# Side chain by side chain: a minibinder for adenylate kinase

The target was adenylate kinase from Bacilli.

Target sequence: MDYIFLSGIHGVGKSTLANKINNEFQIFQISVSDLIRQTGKKIGEKQKNTSDITNNQLLWKNELNNLPVGNKLLILDGHFSLLDKTRKIVPLSFSTFDGTNMKKIILKKENPKIIQERLSSRDGVFYSVEELTNFQQAEEERANLYSKISSIPIFTYDSDAYFYDLIKFIQE

Starting binder sequence: MTQEERDLIRLREAYIEGMDRKGTYTDEQMDEVIEEILSRVPDFSDELKNAIVEFVELVVRWR

Modelled complex:
Amino acid sequence: MDYIFLSGIHGVGKSTLANKINNEFQIFQISVSDLIRQTGKKIGEKQKNTSDITNNQLLWKNELNNLPVGNKLLILDGHFSLLDKTRKIVPLSFSTFDGTNMKKIILKKENPKIIQERLSSRDGVFYSVEELTNFQQAEEERANLYSKISSIPIFTYDSDAYFYDLIKFIQE
Amino acid sequence: MTQEERDLIRLREAYIEGMDRKGTYTDEQMDEVIEEILSRVPDFSDELKNAIVEFVELVVRWR
């Protein structure tokens, strides 16, 4: 299943950007987190053995391939780095995406102060502007490195002024 | 019902419980949920227990 990966830290505005893209052409959007949750709901429907379930990475990748995408563009949103229990930035292994068909990367960026306001007002979560700057920089670095190593084109979207350049990038 | 079928049902229930607090999991909540789930399946192999732990971590961390 071919897809575009929409990367960006929590609060960056990925859903708003995806909705804007959907106004130009039909997309099927799902987060990696929601895709993983779908695998949990389907345990036991096709499997006969618990050994078929011990590899959660295989489960969500199989679910990705079974999505009812039709003729729509599949956009999988997520990120290339995570926060651990101590708020330390931990890069995902690049093997995380092995066996998938990522065609392009969109990196959504935003002013850290705007991200802070969104997280506070919508989710009741507080990070300092410095923390959010560091999180976003780490995500940008990891996304760019993955793009380089995997030869997957990347587009950095940091202003709505570039929206139609983004649409051209998606269509290429 | 076979033991494998019973274990699949129990594993499915563990996965569903692990995702029930969507969007509200803190790291402390994640650890508490994992500990509670694992207490109900003490007879599961280390492989199944690790699969449950990994699933909850993926759900929380990739939100």
């Amino acid at each position: 299943m071919d897809y575009i990966f929409l990367s960006g830290i929590h609060g960056v505005g990925k859903s708003t950007l995806a909705n804007k893209i959907n106004n130009e052409f039909q997309i099927f959007q799902i987060s990696v987190s929601d895709l993983i949750r779908q695998t949990g709901k389907k345990i036991g429907e096709k499997q006969k053995n618990t050994s078929d379930i011990t590899n959660n990475q295989l489960l969500w990748k199989n679910e990705l391939n079974n999505l009812p995408v039709g003729n729509k563009l599949l956009i999988l949103d997520g990120h290339f780095s995570l926060l651990d229990k101590t708020r330390k930035i931990v890069p995902l292994s690049f093997s995380t995406f092995d066996g998938t068909n990522m065609k392009k990367i969109i990196l959504k960026k935003e002013n850290p102060k705007i991200i802070q306001e969104r997280l506070s007002s919508r989710d009741g979560v507080f990070y300092s502007v410095e923390e959010l700057t560091n999180f976003q920089q780490a995500e940008e670095e990891r996304a760019n490195l993955y793009s380089k190593i995997s030869s997957i084109p990347i587009f950095t979207y940091d202003s709505d002024a570039y929206f139609y350049d983004l649409i051209k990038f998606i269509q290429e | 019902m076979t033991q494998e079928e019973r274990d699949l049902i129990r594993l499915r229930e563990a996965y569903i419980e692990g995702m029930d607090r969507k969007g509200t999991y803190t790291d402390e909540q994640m650890d508490e949920v994992i500990e509670e789930i694992l207490s109900r399946v003490p007879d599961f192999s280390d492989e199944l227990k690790n699969a449950i732990v990994e699933f909850v971590e993926l759900v929380v961390r990739w939100r």

All the structures and effects described here came from computation, not from experiment.

## The binder's two ends and the face of helix 3

The first trial combined E4K and W62I, and the variant was predicted to bind far worse than the starting design. The binder's Glu4, in helix 1, had hydrogen-bonded to the target's Thr50. Its Trp62, at the end of helix 3, had filled a largely hydrophobic target pocket lined by Val32, Ile36, Leu92 and Phe97, bonding to the backbone of His79. Isoleucine lacks both the broad ring and its NH donor, but the variant could not be placed reliably, so its contacts were unknown.

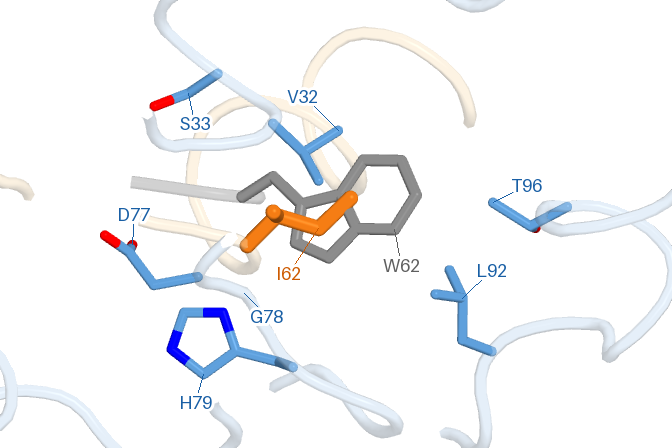
W62I beside the target's Val32, His79 and Leu92, with the old side chain in gray, the new one in orange and target residues in blue. Only one of the repeated predictions is pictured each time, with dashes for its possible hydrogen bonds; some don't hold up in repeat predictions, and the text doesn't count them.

D7V, F55Y and L58T came next, and together were expected to hurt badly. In helix 3, the binder's Phe55 and Leu58 had both rested on the target's Ile36, while its Asp7, in helix 1, only grazed the target's Thr50. No dependable model of the complex emerged, and the blame could not be divided.

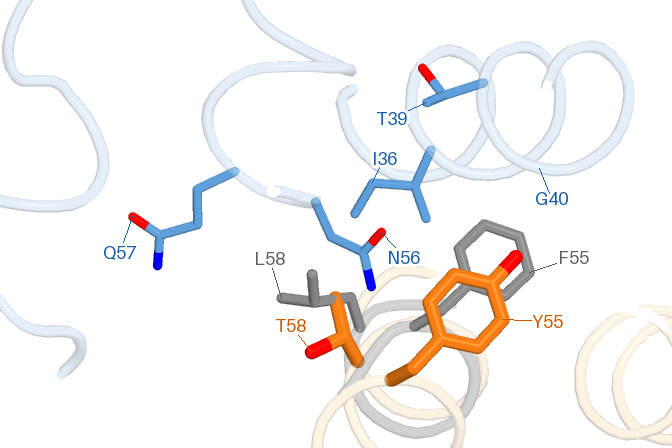
F55Y and L58T with the target's Ile36, Gly40 and Asn56.

With E4S and K22R, both in helix 1, the design was predicted to bind worse. The binder's Lys22 had made no lasting contact, whereas a serine replacing its Glu4 may have been too short to reach the target's Thr50. That remained a guess, since the variant's position was uncertain.

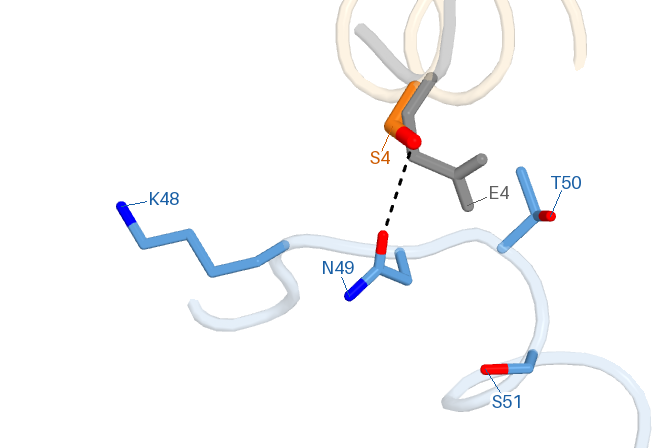
E4S near the target's Lys48, Asn49 and Thr50.

The single replacement E54Y was expected to hurt. The binder's Glu54, in helix 3, had hydrogen-bonded to the target's Asn56. A bulky ring may be a poor substitute for a flexible carboxylate there, though the prediction gave no trustworthy arrangement to inspect.

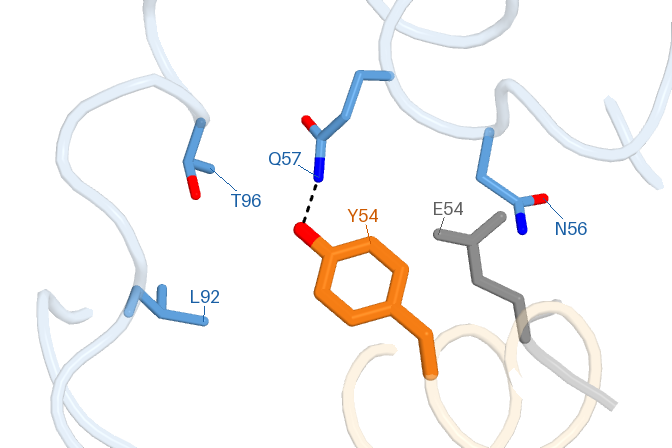
E54Y with the target's Asn56 and Gln57.

## Around the target's Ile36 and Lys41

F55Y, tried alone, was predicted to bind better and became the running best. The binder's Phe55 had lain against the target's Ile36 and Gly40. Tyrosine kept the contact with Ile36, added a hydrogen bond to its backbone and reached the target's Asn56. The added hydroxyl apparently outweighed the loss of a bond between the binder's Arg12 and the backbone of the target's Lys41. In hindsight, the second trial's setback probably involved D7V, L58T or both.

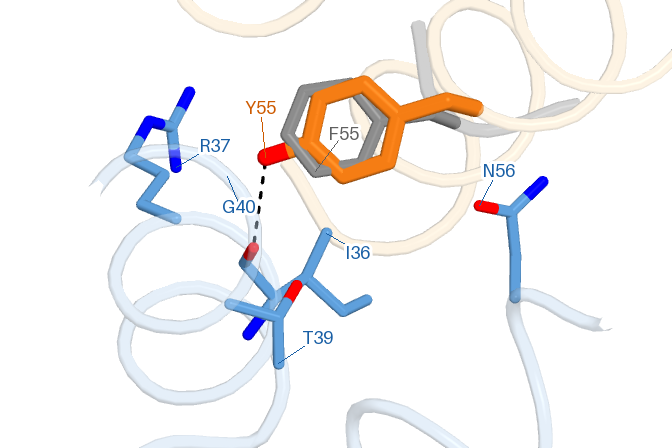
F55Y beside the target's Ile36, Gly40 and Asn56.

Adding W62T and R63L at the binder's C-terminus was expected to hurt. Thr62 touched the target's Ser33 and Ile36 but no longer reached pocket residues such as Val32, Leu92 and Phe97. The binder's position 63 kept its backbone hydrogen bond to the target's His10, making an underfilled pocket the likelier cause.

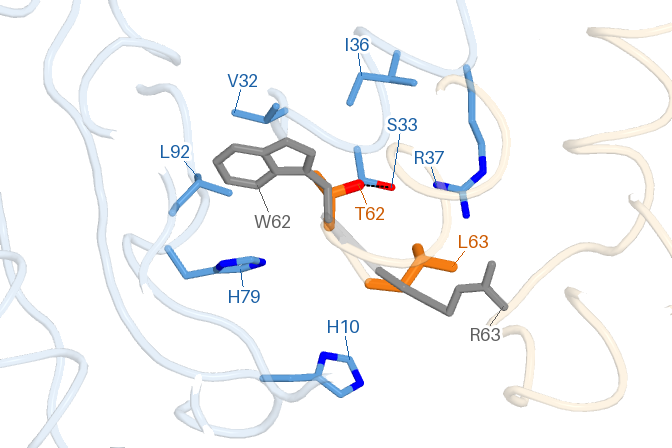
W62T and R63L with the target's His10, Ser33, Ile36 and Leu92.

For I16M, in helix 1, the prediction was worse binding. Isoleucine had only brushed the target's Gly40, while methionine leaned on its Lys41. Elsewhere, hydrogen bonds to the target's backbone were reshuffled, and the binder's Tyr55 lost touch with the target's Asn56. The longer side chain may have bought its contact by nudging the rest of the interface.

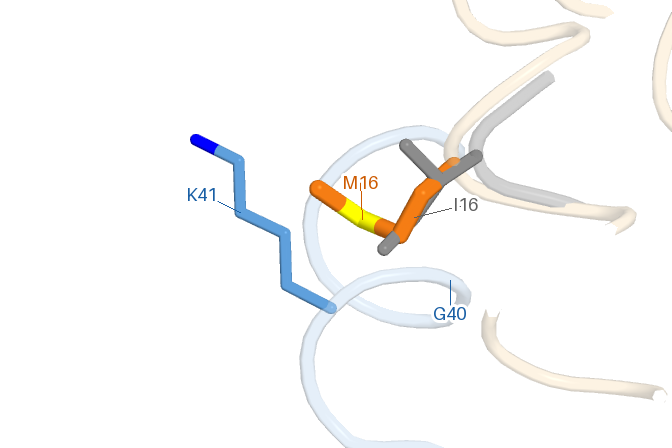
I16M next to the target's Gly40 and Lys41.

The helix 1 pair E4D and R12E was predicted to bind much worse. In the running best, the binder's Glu4 and Arg12 had hydrogen-bonded to the target's backbone at Thr50 and Ile43, respectively. Shortening one and reversing the charge of the other could have loosened both attachments, but the variant found no convincing placement.

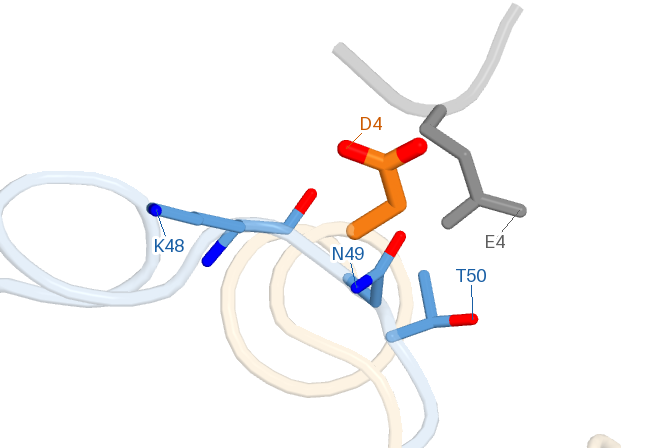
E4D, laid onto the earlier design's pose, with the target's Lys48, Asn49 and Thr50.

## The helix flanks and the binder's first loop

A trial of M19F, A51L and R61M was expected to help, and all three joined Tyr55 in the running best. In helix 3, Leu51 reached the target's Ile53, which alanine had not, and Met61 added the target's Leu92 to an existing contact with Leu82. Both positions kept their backbone hydrogen bonds. In helix 1, Phe19 stayed against the target's Arg37 but gave up Lys41, and the binder's Leu11 shifted from the target's Ile53 to Ile43. Matching hydrophobic side chains to hydrophobic surface plausibly explained the gain, though no replacement could be credited alone.

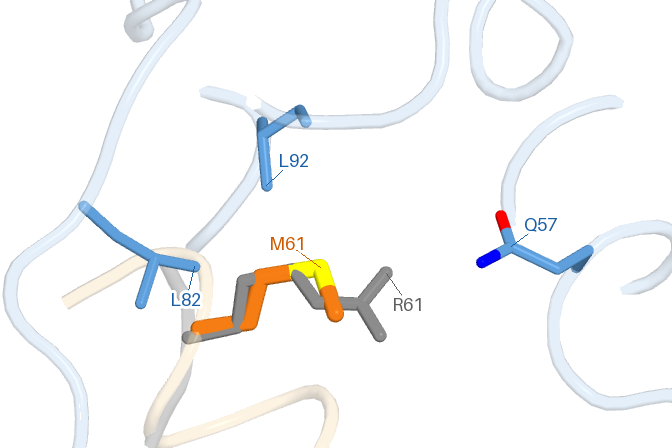
R61M with the target's Gln57, Leu82 and Leu92.

R12H with Y25K gave a design predicted to bind worse. The binder's His12 still touched the target's Lys41 and Ile43, but lacked arginine's hydrogen bond to the Ile43 backbone. In the binder's loop, position 25 traded the target's Tyr127 for Asp123 and Val125. Either the missing bond or the lost aromatic contact could have been responsible.

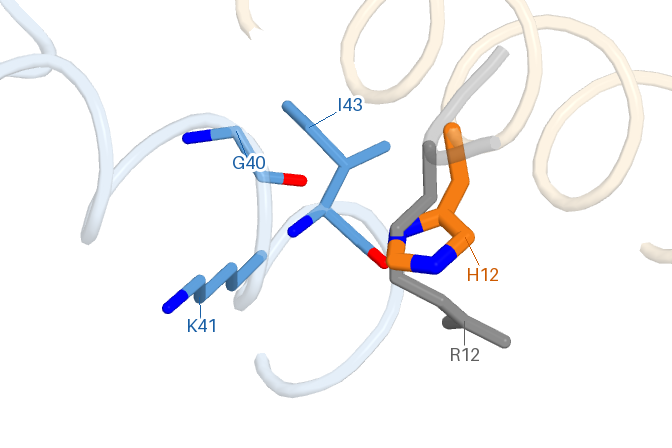
R12H beside the target's Lys41 and Ile43.

K22L and Q29D together were predicted to bind far better, and both were carried forward. The contacts did not explain it. The binder's Lys22 had only skimmed the target's Ser33, and Leu22 had no consistent partner, while Asp29, in the binder's loop, made a glancing contact with the target's Lys85 that glutamine had lacked. Charge attraction to that lysine or a steadier helix 1 were possibilities only.

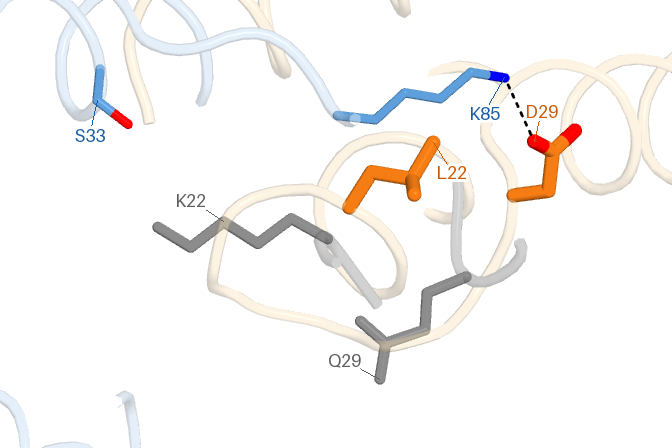
K22L and Q29D with the target's Ser33 and Lys85.

## Along the target's Ile43 and Asn56

E4H, L51F and Y55M were expected to hurt a great deal. The binder's His4 stayed on the target's Asn49, and its Phe51 touched more of the target than leucine had. Met55, however, lost tyrosine's hydrogen bond and nearly all its packing, and the binder's Tyr15 let go of the target's Asn56. Those central losses seemed the most likely cause.

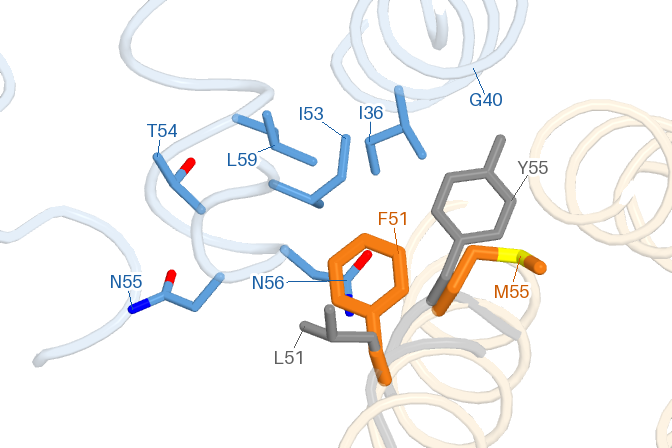
L51F and Y55M among the target's Ile36, Ile53, Asn55 and Asn56.

Predicted binding was about unchanged by Y15L, G18I and I34L, so the running best stayed as it was. Leu15, in helix 1, kept tyrosine's contacts with the target's Gly40 and Ile43 but not its hydrogen bond to Asn56. The binder's positions 18 and 34, in helices 1 and 2, had no regular target contact before or after. The bond thus looked dispensable, unless the other replacements compensated for it.

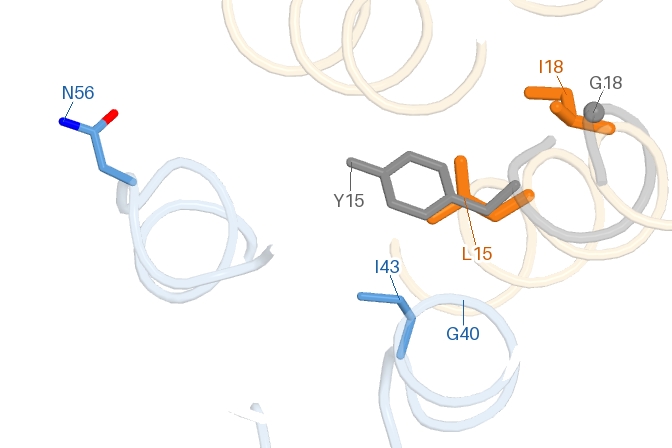
Y15L and G18I with the target's Gly40, Ile43 and Asn56.

A variant carrying L8F and R12H was predicted to bind far worse. The binder's Leu8, in helix 1, had nestled into the target loop running from Gly44 to Thr50. Phenylalanine may have crowded that space while histidine again gave up arginine's hydrogen bond, but the modelled complex was too uncertain to confirm either idea.

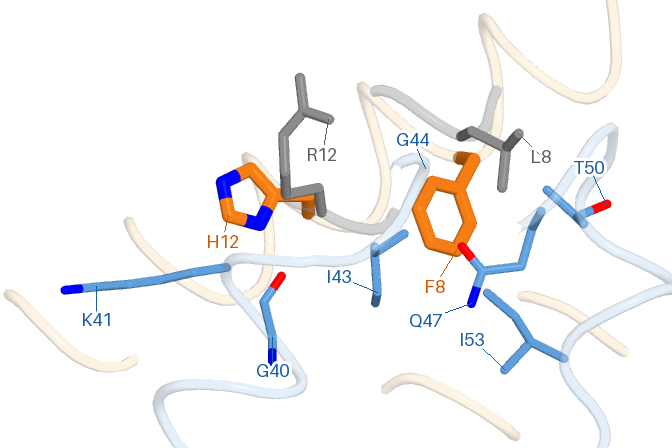
L8F and R12H, laid onto the earlier design's pose, with the target's Ile43, Gly44, Gln47 and Thr50.

## The pocket at the target's His79 and the neighbouring helix

The combination of D29W, M61L and W62L was expected to hurt. The binder's Leu61 reproduced methionine's contacts, but its Leu62 lost part of the target pocket, including Phe5, His79 and Phe97. Trp29 also removed the binder's negative charge near the target's Lys85. Hydrophobicity alone was probably insufficient at position 62, although the loop change may have contributed.

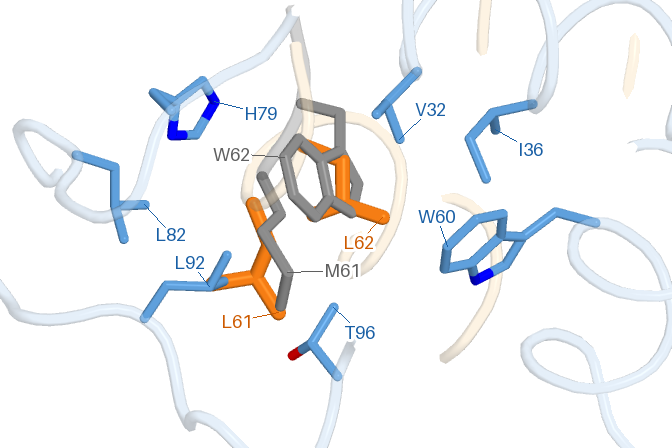
W62L and M61L with the target's Val32, Ile36, His79, Leu82 and Leu92.

On its own, I16F was predicted to bind worse. The binder's Ile16 by now rested on the target's Lys41, and phenylalanine did the same. Meanwhile, the binder's Arg12 lost that lysine and its Tyr25 lost the target's Val125. As with methionine, a larger side chain here seemed to disturb other contacts.

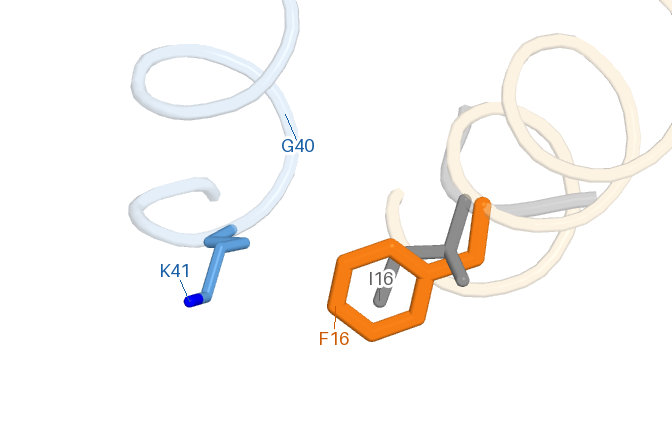
I16F beside the target's Gly40 and Lys41.

Pairing R12E with L58M was expected to hurt. The binder's Met58 added the target's Ile36 to leucine's contacts with Asn56 and Gln57. Glu12 bonded to the target's backbone at Gly44 instead of Ile43, and the binder's Leu8, Leu11 and Tyr15 each lost some packing. A less snug helix 1 may have outweighed any gain on helix 3.

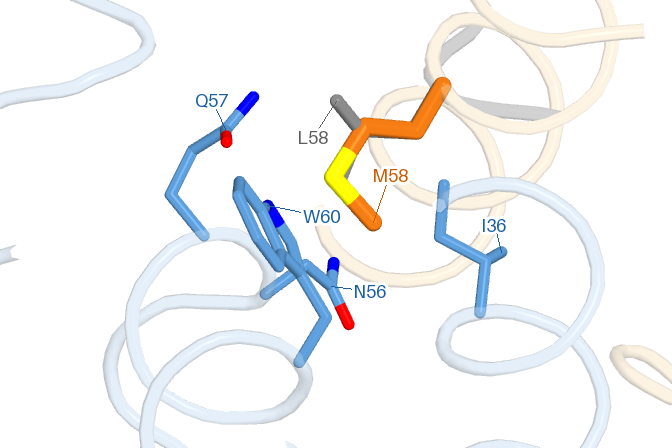
L58M with the target's Ile36, Asn56 and Gln57.

With Y15F and W62Y, the prediction was for much worse binding. The binder's Phe15 kept its packing but could not hydrogen-bond to the target's Asn56, and its Tyr62 fell short of the target's Phe5, His79 and Phe97, among others. Because losing the same bond had been tolerated in the Y15L trial, the smaller ring in the pocket was the stronger suspect.

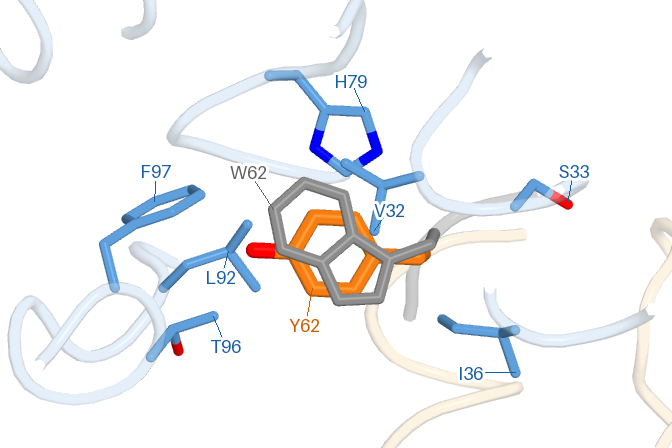
W62Y among the target's Val32, Ile36, His79, Leu92 and Phe97.

L11F, F19M and Y55F, made together, were predicted to bind worse. The binder's Phe11 gained the target's Ile53, and its Met19 made a backbone hydrogen bond to the target's Arg37. Phe55, though, lost both the bond and the packing at the target's Ile36, while the binder's Tyr15 came away from the target's Ile43 and Asn56. The result fitted the earlier benefit of the hydroxyl at position 55, without isolating it.

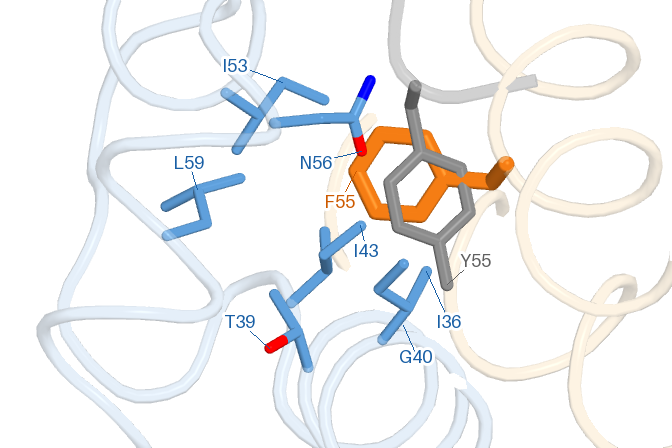
Y55F with the target's Ile36, Gly40, Ile43 and Asn56.

## The whole interface

The best design overall carried M19F, K22L, Q29D, A51L, F55Y and R61M. It was predicted to bind far better than the starting design, and its interface was modelled with confidence.

Final binder sequence: MTQEERDLIRLREAYIEGFDRLGTYTDEDMDEVIEEILSRVPDFSDELKNLIVEYVELVVMWR

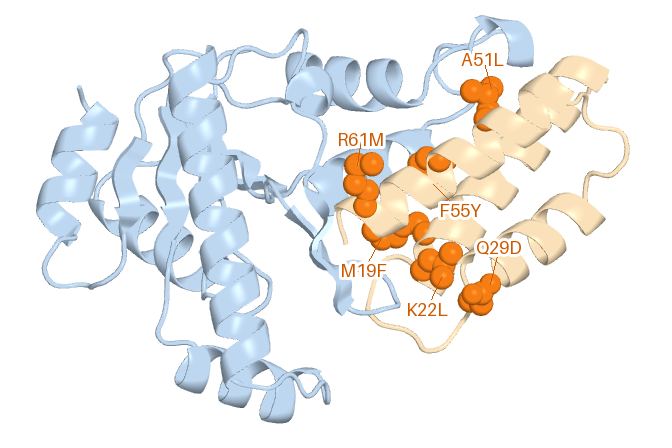
The final complex, with the target in pale blue, the binder in pale orange and the side chains that differ from the start as orange spheres.

The predictions favored a binder whose helix 3 carried two particular aromatics: Trp62, filling the pocket around the target's Val32, His79 and Phe97, and Tyr55, offering a hydroxyl to the backbone of the target's Ile36. Tyr55 was the only improvement demonstrated alone. Around them, the binder's hydrophobic Leu51 and Met61 covered the target's Ile53, Leu82 and Leu92, with Leu58 against the target's Asn56 and Gln57.

On the binder's helix 1, they favored keeping Glu4 and Leu8 against the target loop, Arg12 within bonding reach of the target's Ile43 backbone, and a compact isoleucine at 16. Positions 11, 15 and 19 supplied hydrophobic packing, with leucine apparently able to stand in for Tyr15. Leu22 and Asp29 were strongly favored as a pair, despite hardly meeting the target.

The clearest things to avoid, each predicted to hurt alone, were methionine or phenylalanine at binder position 16 and tyrosine at 54. The predictions also went against every variant that shrank Trp62, removed Tyr55, replaced Glu4, enlarged Leu8 or swapped Arg12 for histidine or glutamate, although those replacements always came with others.